Mutations at the interface between a minibinder and a Lactococcus mobilisation protein

The target is a bacterial mobilisation domain-containing protein from Lactococcus, or possibly one domain of it. Its site is a long, mostly helical surface that mixes hydrophobic and charged side chains.

Target sequence: MNDAERFRDKHVHFMTTAEEKSQLKKNMRQAGYETLGSYLLKMGLEGIIINVDFSELRGALGDIGSLRNEFNRIGNNINQVTKHVNESKEIDAMDVYLLQEEVDRLKKQIEQFEKNVVARFNEKLRQLGVN

Starting binder sequence: NNFDFSSGNPTASELEAIDKALKRQYRKFKLLARMDELKLEIIKAKISPDGTDAEIARLKAELAAAADEYAAQ

Structure prediction before any mutation:
């Protein structure tokens, strides 16, 4: 398939050291490319996007996971407090129940948010052709 | 002629917008978790024989401050 000269008809030139060229060729082969031009064009046009997506998504999912654990801990503590509510004149059991419902609702919202982030991330990976 | 291979790819600006939205949502959930923790601490102080009105007032002030911060998001 030698249509590239008509489709891509502009040149980009730059100089490297021998070691830089060798490392670029190694990286090219590890990524599954056979020509340095196609590899560098892919990485130059899309590489920053790929790096940002992986780092930011991993960080965001880790942060959200810690929040879900935090809500789990609150819910467990509410359950322990519920055993003592009937012993107190100061607390309506409905107030404790409503707090548990709020925590459960927020846990579900976090789960849906995580699902949506994963779905959007997988969509972007498919559009970029990253396996 | 057109950029066929660039028309399907996200821009750097689009990725920055996604990052900002994720960080904003994280801050919102973190504030909600703090508010629910404070609500629980108020309940615990009210049922405890060692609970004081001063401790409950302090916790309510912290809850109000967290609610104000959440509303500013």
């Amino acid at each position: 398939m030698n249509d590239a000269e008509r489709f891509r008809d502009k040149h980009v030139h730059f100089m490297t050291t021998a070691e830089e060229k060798s490392q670029l060729k190694k990286n090219m082969r590890q990524a599954g490319y056979e020509t340095l031009g196609s590899y560098l064009l892919k990485m130059g046009l899309e590489g920053i996007i790929i790096n940002v997506d992986f780092s930011e998504l991993r960080g965001a999912l880790g942060d959200i996971g810690s929040l879900r654990n935090e809500f789990n801990r609150i819910g467990n503590n509410i359950n322990q407090v519920t055993k003592h509510v009937n012993e107190s004149k100061e607390i309506d059991a409905m107030d404790v129940y409503l707090l548990q419902e709020e925590v459960d609702r927020l846990k579900k919202q976090i789960e849906q948010f995580e699902k949506n982030v994963v779905a959007r991330f997988n969509e972007k990976l498919r559009q970029l052709g990253v396996n | 002629n057109n950029f066929d291979f660039s028309s399907g790819n996200p821009t750097a600006s689009e990725l920055e917008a996604i990052d900002k939205a994720l960080k904003r949502q994280y801050r919102k959930f973190k504030l909600l978790a703090r508010m629910d923790e404070l609500k629980l601490e108020i309940i615990k102080a009210k049922i405890s024989p060692d609970g004081t009105d001063a401790e409950i007032a302090r916790l309510k002030a912290e809850l109000a401050a967290a609610a104000d911060e959440y509303a500013a998001q």

The 73-residue binder engages mainly through its first helix. Each variant is built on and compared with the baseline, the best design so far. Mutated residues belong to the binder, and their contact partners to the target. All structures and binding effects described here are computed, not measured.

The first variant combines F29→E and K30→A. Both original residues lie against L67, and F29 also meets Q109 and I110. Binding is examined, and the prediction is a large loss relative to the baseline. No reliable pose emerges. A carboxylate probably suits this hydrophobic patch poorly, although shortening K30 may contribute.

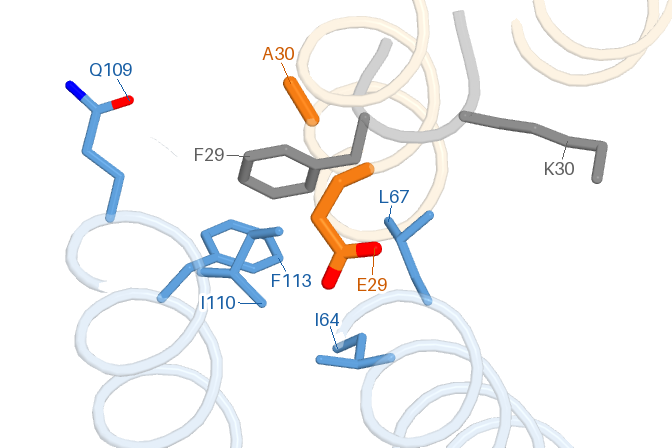
F29→E and K30→A near target L67, Q109 and I110, with old side chains gray, new ones orange and target residues blue. Throughout, dashed lines are the polar contacts of just the one model drawn; some don't hold up in repeat predictions, and the text doesn't count them.

Y26→R and L40→K replace a ring that contacts D63, I64 and L67 and a leucine that contacts N77, I78 and V81. In short, much worse binding is predicted. The binder cannot be placed with confidence, plausibly because both mutations bring charge to partly hydrophobic surfaces.

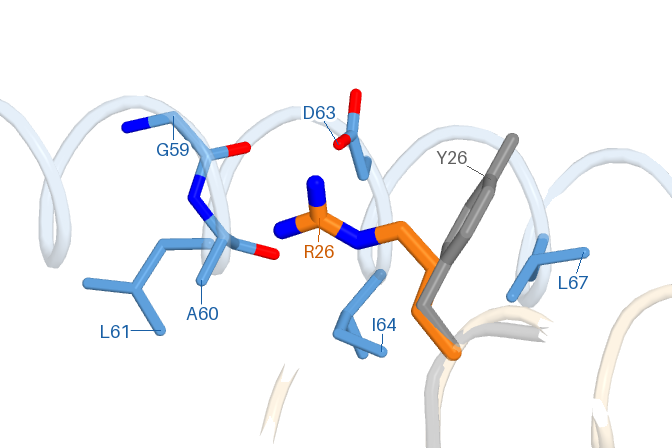
Y26→R, overlaid on the baseline pose, near target D63, I64 and L67.

Y26→E puts an acid beside D63, I64 and L67, again with L40→K facing N77, I78 and V81. With these installed, the design is expected to be a far inferior binder. Its pose is uncertain. Either charge at position 26 gives the same result, but the shared L40→K could account for both losses.

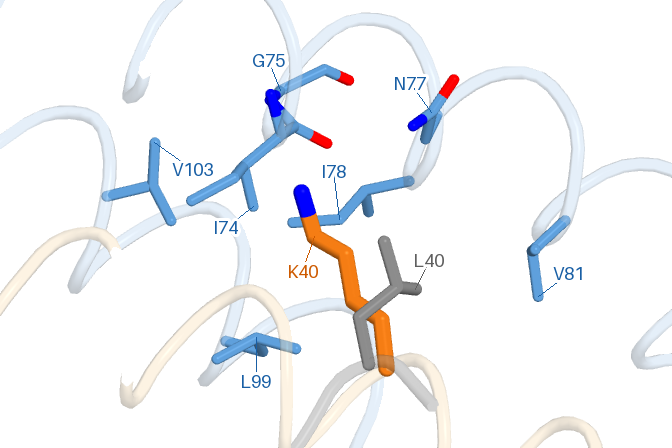
L40→K, overlaid on the baseline pose, near target N77, I78 and V81.

D19→E lengthens an acid close to E56, and I47→Y replaces a residue resting on S88 and I91. Modelled binding shows a gain, and this variant becomes the baseline. In a shifted pose, E19 contacts E56 and L57 despite the like charge, while Y47 lies against I91 and D92 and hydrogen-bonds to the D92 backbone. Binder L40 and I43 also gain L99 and D95, respectively. Longer reach at either mutated position may explain the improvement.

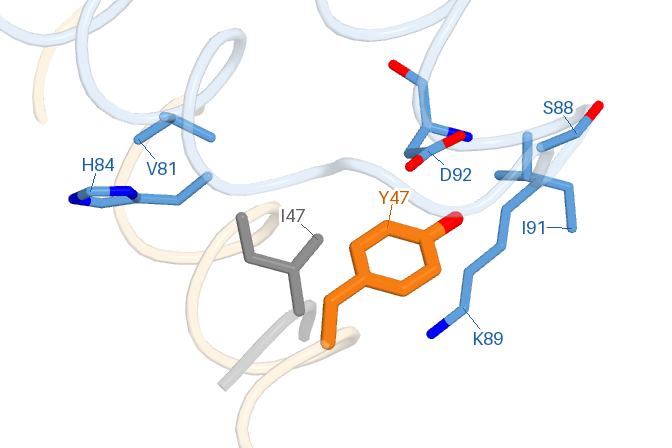
I47→Y near target S88, I91 and D92.

L32→F enlarges a residue touching L106, and A33→I one touching E70 and F71. The prediction, briefly, is worse binding. F32 adds E102, I33 trades F71 for L67, and the neighbouring binder residue F29 changes partners. The extra bulk may disturb an already close fit.

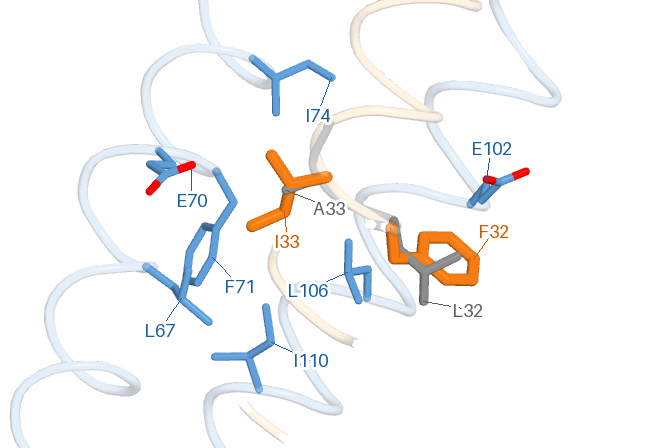
A33→I and L32→F near target L67, E70, F71 and L106.

S7→Q alters a loop residue that grazes Q30, while D36→R reverses a charge beside L99, E102 and V103. With both in place, the design is predicted to be an inferior binder. Q7 has no lasting contact. The pose shifts, with R36 meeting G75 and I78 and hydrogen-bonding to the F71 backbone. These contacts may not repay the accompanying loss of packing on L57 and L61.

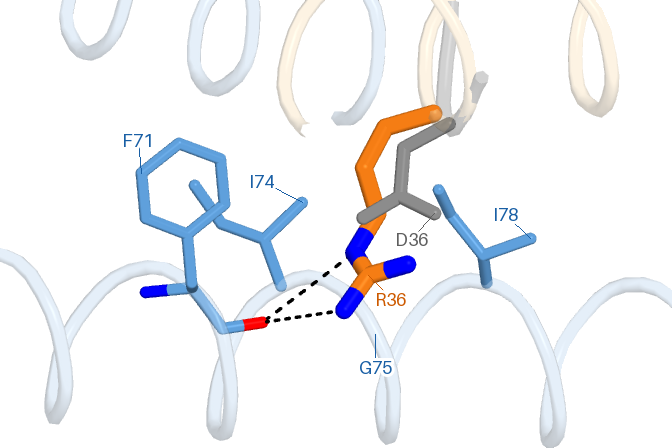
D36→R near target F71, G75 and I78, with the old binder overlaid on the new pose.

The same loop mutation, S7→Q, is next paired with L15→M, at a residue that contacts F54. The computed result is approximate parity, and the baseline is retained. M15 keeps F54 and adds K124, which also forms a salt bridge with binder E14 in a shifted pose. Since S7→Q appears tolerable here, D36→R is the likelier cause of the preceding loss.

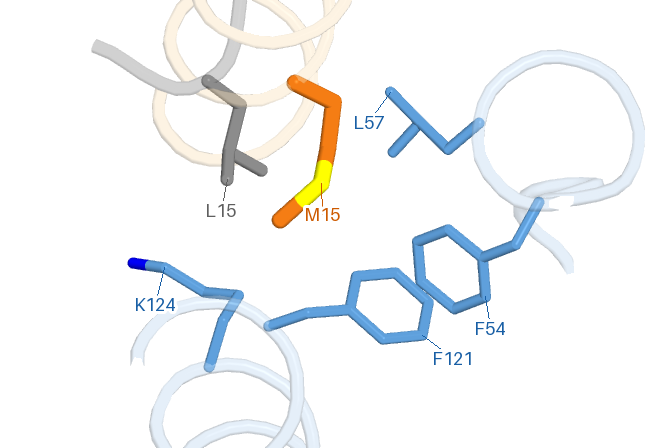
L15→M near target F54 and K124.

N1→Y changes a terminus with no steady partner, and K39→N replaces a lysine that lies on L99 and forms a salt bridge with E102. In brief, far weaker binding is expected. No dependable pose is found. Asparagine, short and neutral, probably cannot fill either role of the lysine, though its effect is not isolated.

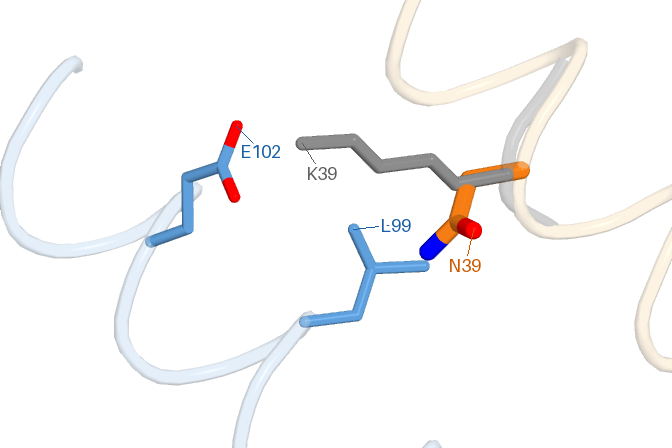
K39→N, overlaid on the baseline pose, near target L99 and E102.

K23→M changes a residue that only brushes A60, while D36→R again replaces the acid beside L99, E102 and V103. So modified, the design is modelled as a poorer binder. M23 meets V118, the pose shifts, and R36 returns to F71, G75 and I78. The recurrence suggests that arginine drives an unfavourable repositioning.

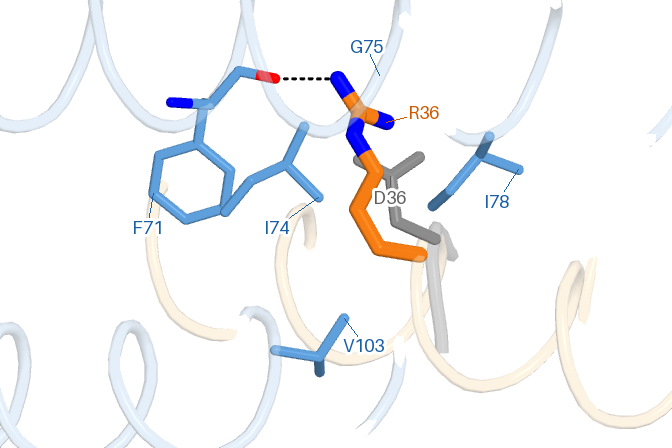
D36→R near target F71, G75, I78 and V103, with the old binder overlaid on the new pose.

D4→L alters a loop residue without a regular partner, and L22→N replaces a leucine seated against A60, L61 and F113. Predicted binding improves, and both mutations enter the baseline. L4 still has no steady contact, and N22 only skims A60, F113, V117 and R120. As the pose shifts, binder F29 gains F113 and L15 moves from F54 to K124, while packing on L57 and I64 is lost. The contacts do not clearly explain the gain.

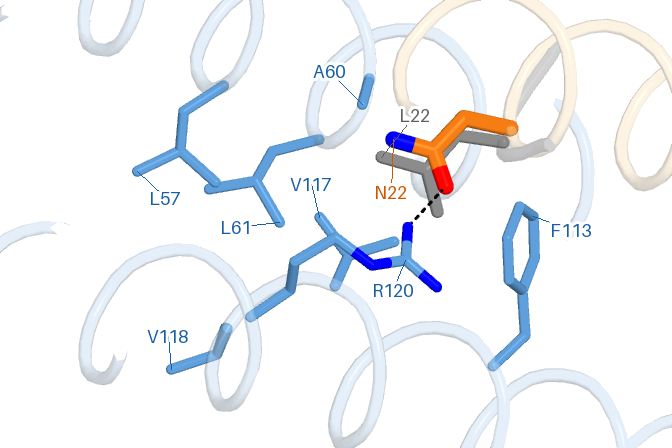
L22→N near target A60, L61, F113 and V117.

E19→D shortens the acid touching E56, and D36→K replaces the one among I74, L99, E102 and V103. The short prediction is little change, so neither is kept. D19 loses its packing on E56, whereas K36 forms a salt bridge with E102 and reaches L106. The effects may cancel; in any case, positive charge alone seems not to explain the arginine results.

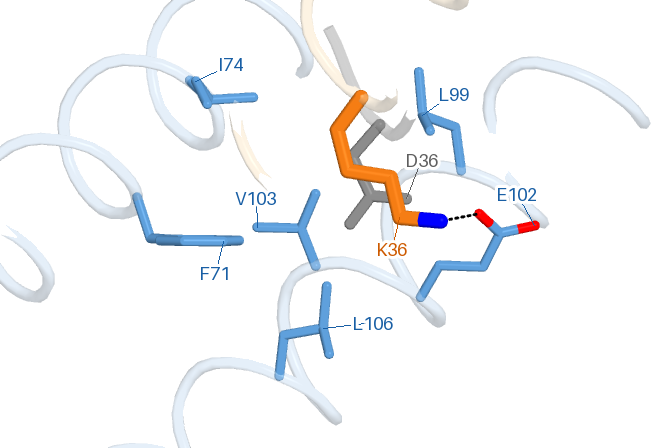
D36→K near target L99, E102, V103 and L106.

S6→L changes a loop residue with no persistent contact, and K39→W replaces the lysine engaging L99 and E102. With these installed, a much inferior binder is predicted. The complex has no well-defined pose. Tryptophan, like asparagine, cannot form the salt bridge, which strengthens the inference that K39 matters.

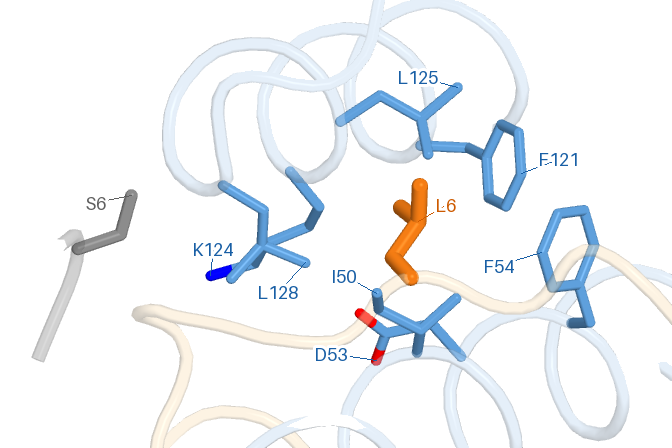
S6→L, overlaid on the baseline pose, near target F54, K124 and L128.

F29→Y adds a hydroxyl to the ring among L67, Q109, I110 and F113, while Y47→F removes one from the ring now against E90 and I91. Computed binding shows a large loss. The binder is not reliably placed. Burying a polar group at position 29 or losing one at position 47 could be responsible.

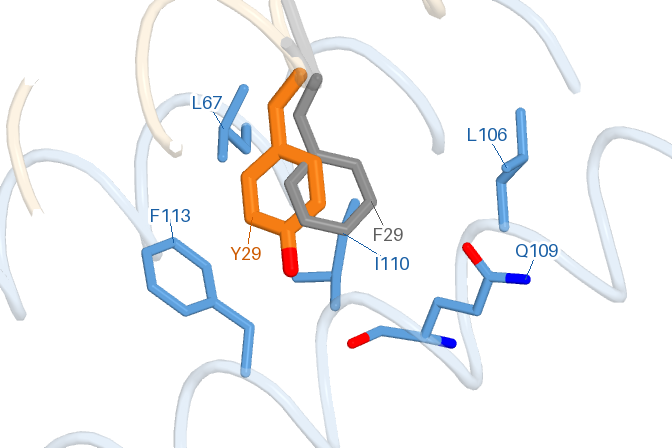
F29→Y, overlaid on the baseline pose, near target L67, I110 and F113.

L32→F enlarges the residue on L106, and K46→E reverses a charge paired with D95. Put briefly, predicted binding is far worse. No trustworthy pose results. Repulsion from D95 is a plausible cause, but L32→F also appears in an earlier weakened variant and may share the blame.

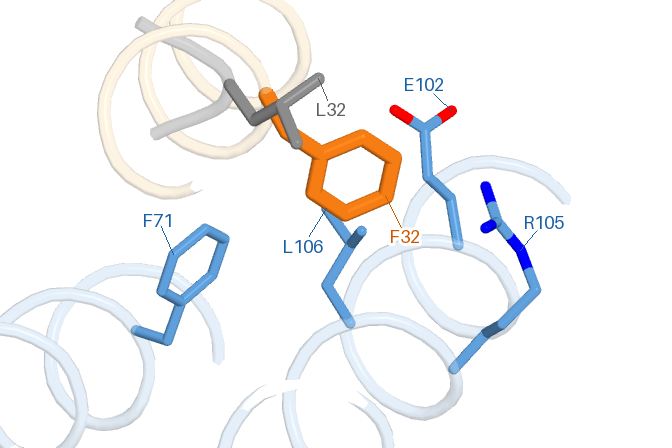
L32→F, overlaid on the baseline pose, near target E102, R105 and L106.

N1→Y, at the unengaged terminus, accompanies E37→W, which replaces an acid touching I74 and close to E70. Carrying both, the design is expected to bind less well. It adopts a different pose, with W37 on Q100 and V103 and Y1 still unengaged. The large indole may fit poorly in the original arrangement.

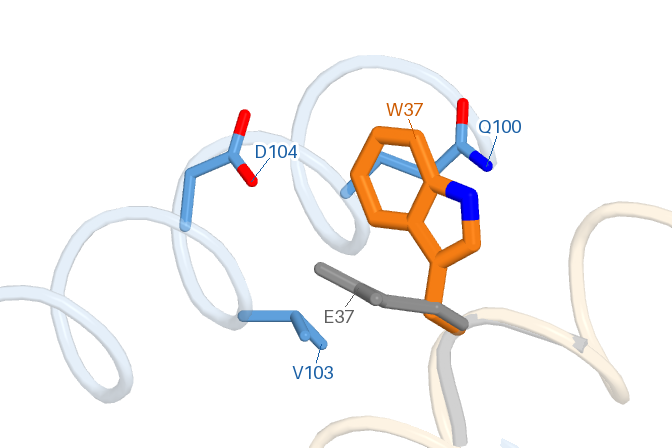
E37→W near target Q100, V103 and D104, with the old binder overlaid on the new pose.

F5→Y modifies a loop residue lacking steady contacts, and I18→V trims a side chain resting on R120. Modelled binding is about level with the baseline, which stays in place. Y5 grazes I48 and I49, and V18 retains R120, suggesting that these conservative mutations preserve the interface.

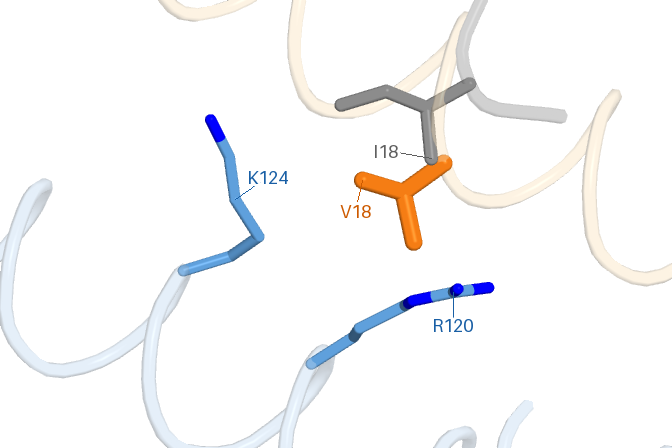
I18→V near target R120 and K124.

D36→Q neutralises the acid among I74, L99, E102 and V103, and I43→R replaces a residue against D95, V96 and L99. In short, much poorer binding is expected. No pose is assigned with confidence. Arginine may disrupt hydrophobic packing on V96 and L99, although an effect of Q36 cannot be excluded.

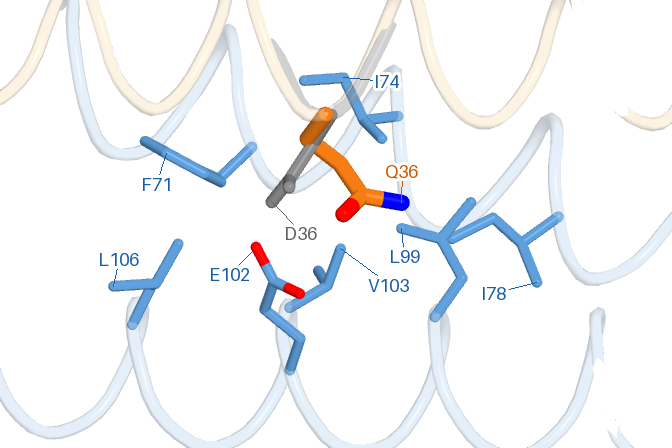
D36→Q, overlaid on the baseline pose, near target I74, L99, E102 and V103.

The best design carries D4→L, D19→E, L22→N and I47→Y. It has a confidently modelled interface and is predicted to bind far better than the starting design.

Final binder sequence: NNFLFSSGNPTASELEAIEKANKRQYRKFKLLARMDELKLEIIKAKYSPDGTDAEIARLKAELAAAADEYAAQ

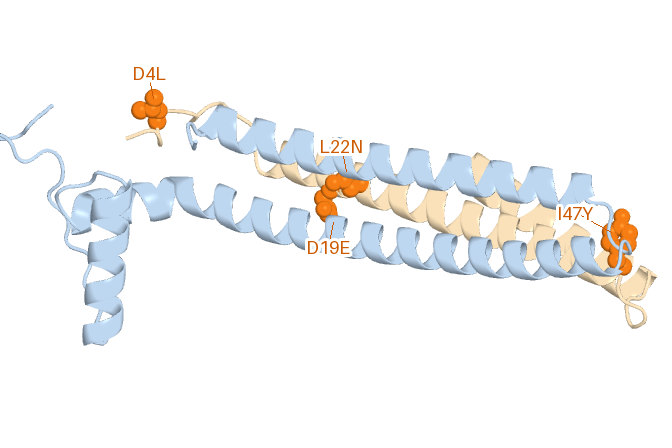
The final complex, with the target pale blue, the binder pale orange and side chains that differ from the start as orange spheres.

The predictions favour a long helix with a largely hydrophobic face, although paired mutations leave individual roles inferred. That face places Y26 and F29 around target L67, modestly sized L32 and A33 against L106 and F71, and aliphatic L40 and I43 against I78, V81, V96 and L99. Lysines at positions 39 and 46 complement target E102 and D95. Tyrosine at 47, beside target I91, is favoured together with glutamate at 19, as is asparagine at 22 together with leucine at 4. Position 36 appears to accept aspartate or lysine, and positions 15 and 18 tolerate conservative changes. The predictions argue against charges at positions 26, 29, 40 and 43, added bulk at 32 and 33, arginine at 36, tryptophan at 37, exchanging the aromatic residues at 29 and 47, and removing the lysine at 39 or 46.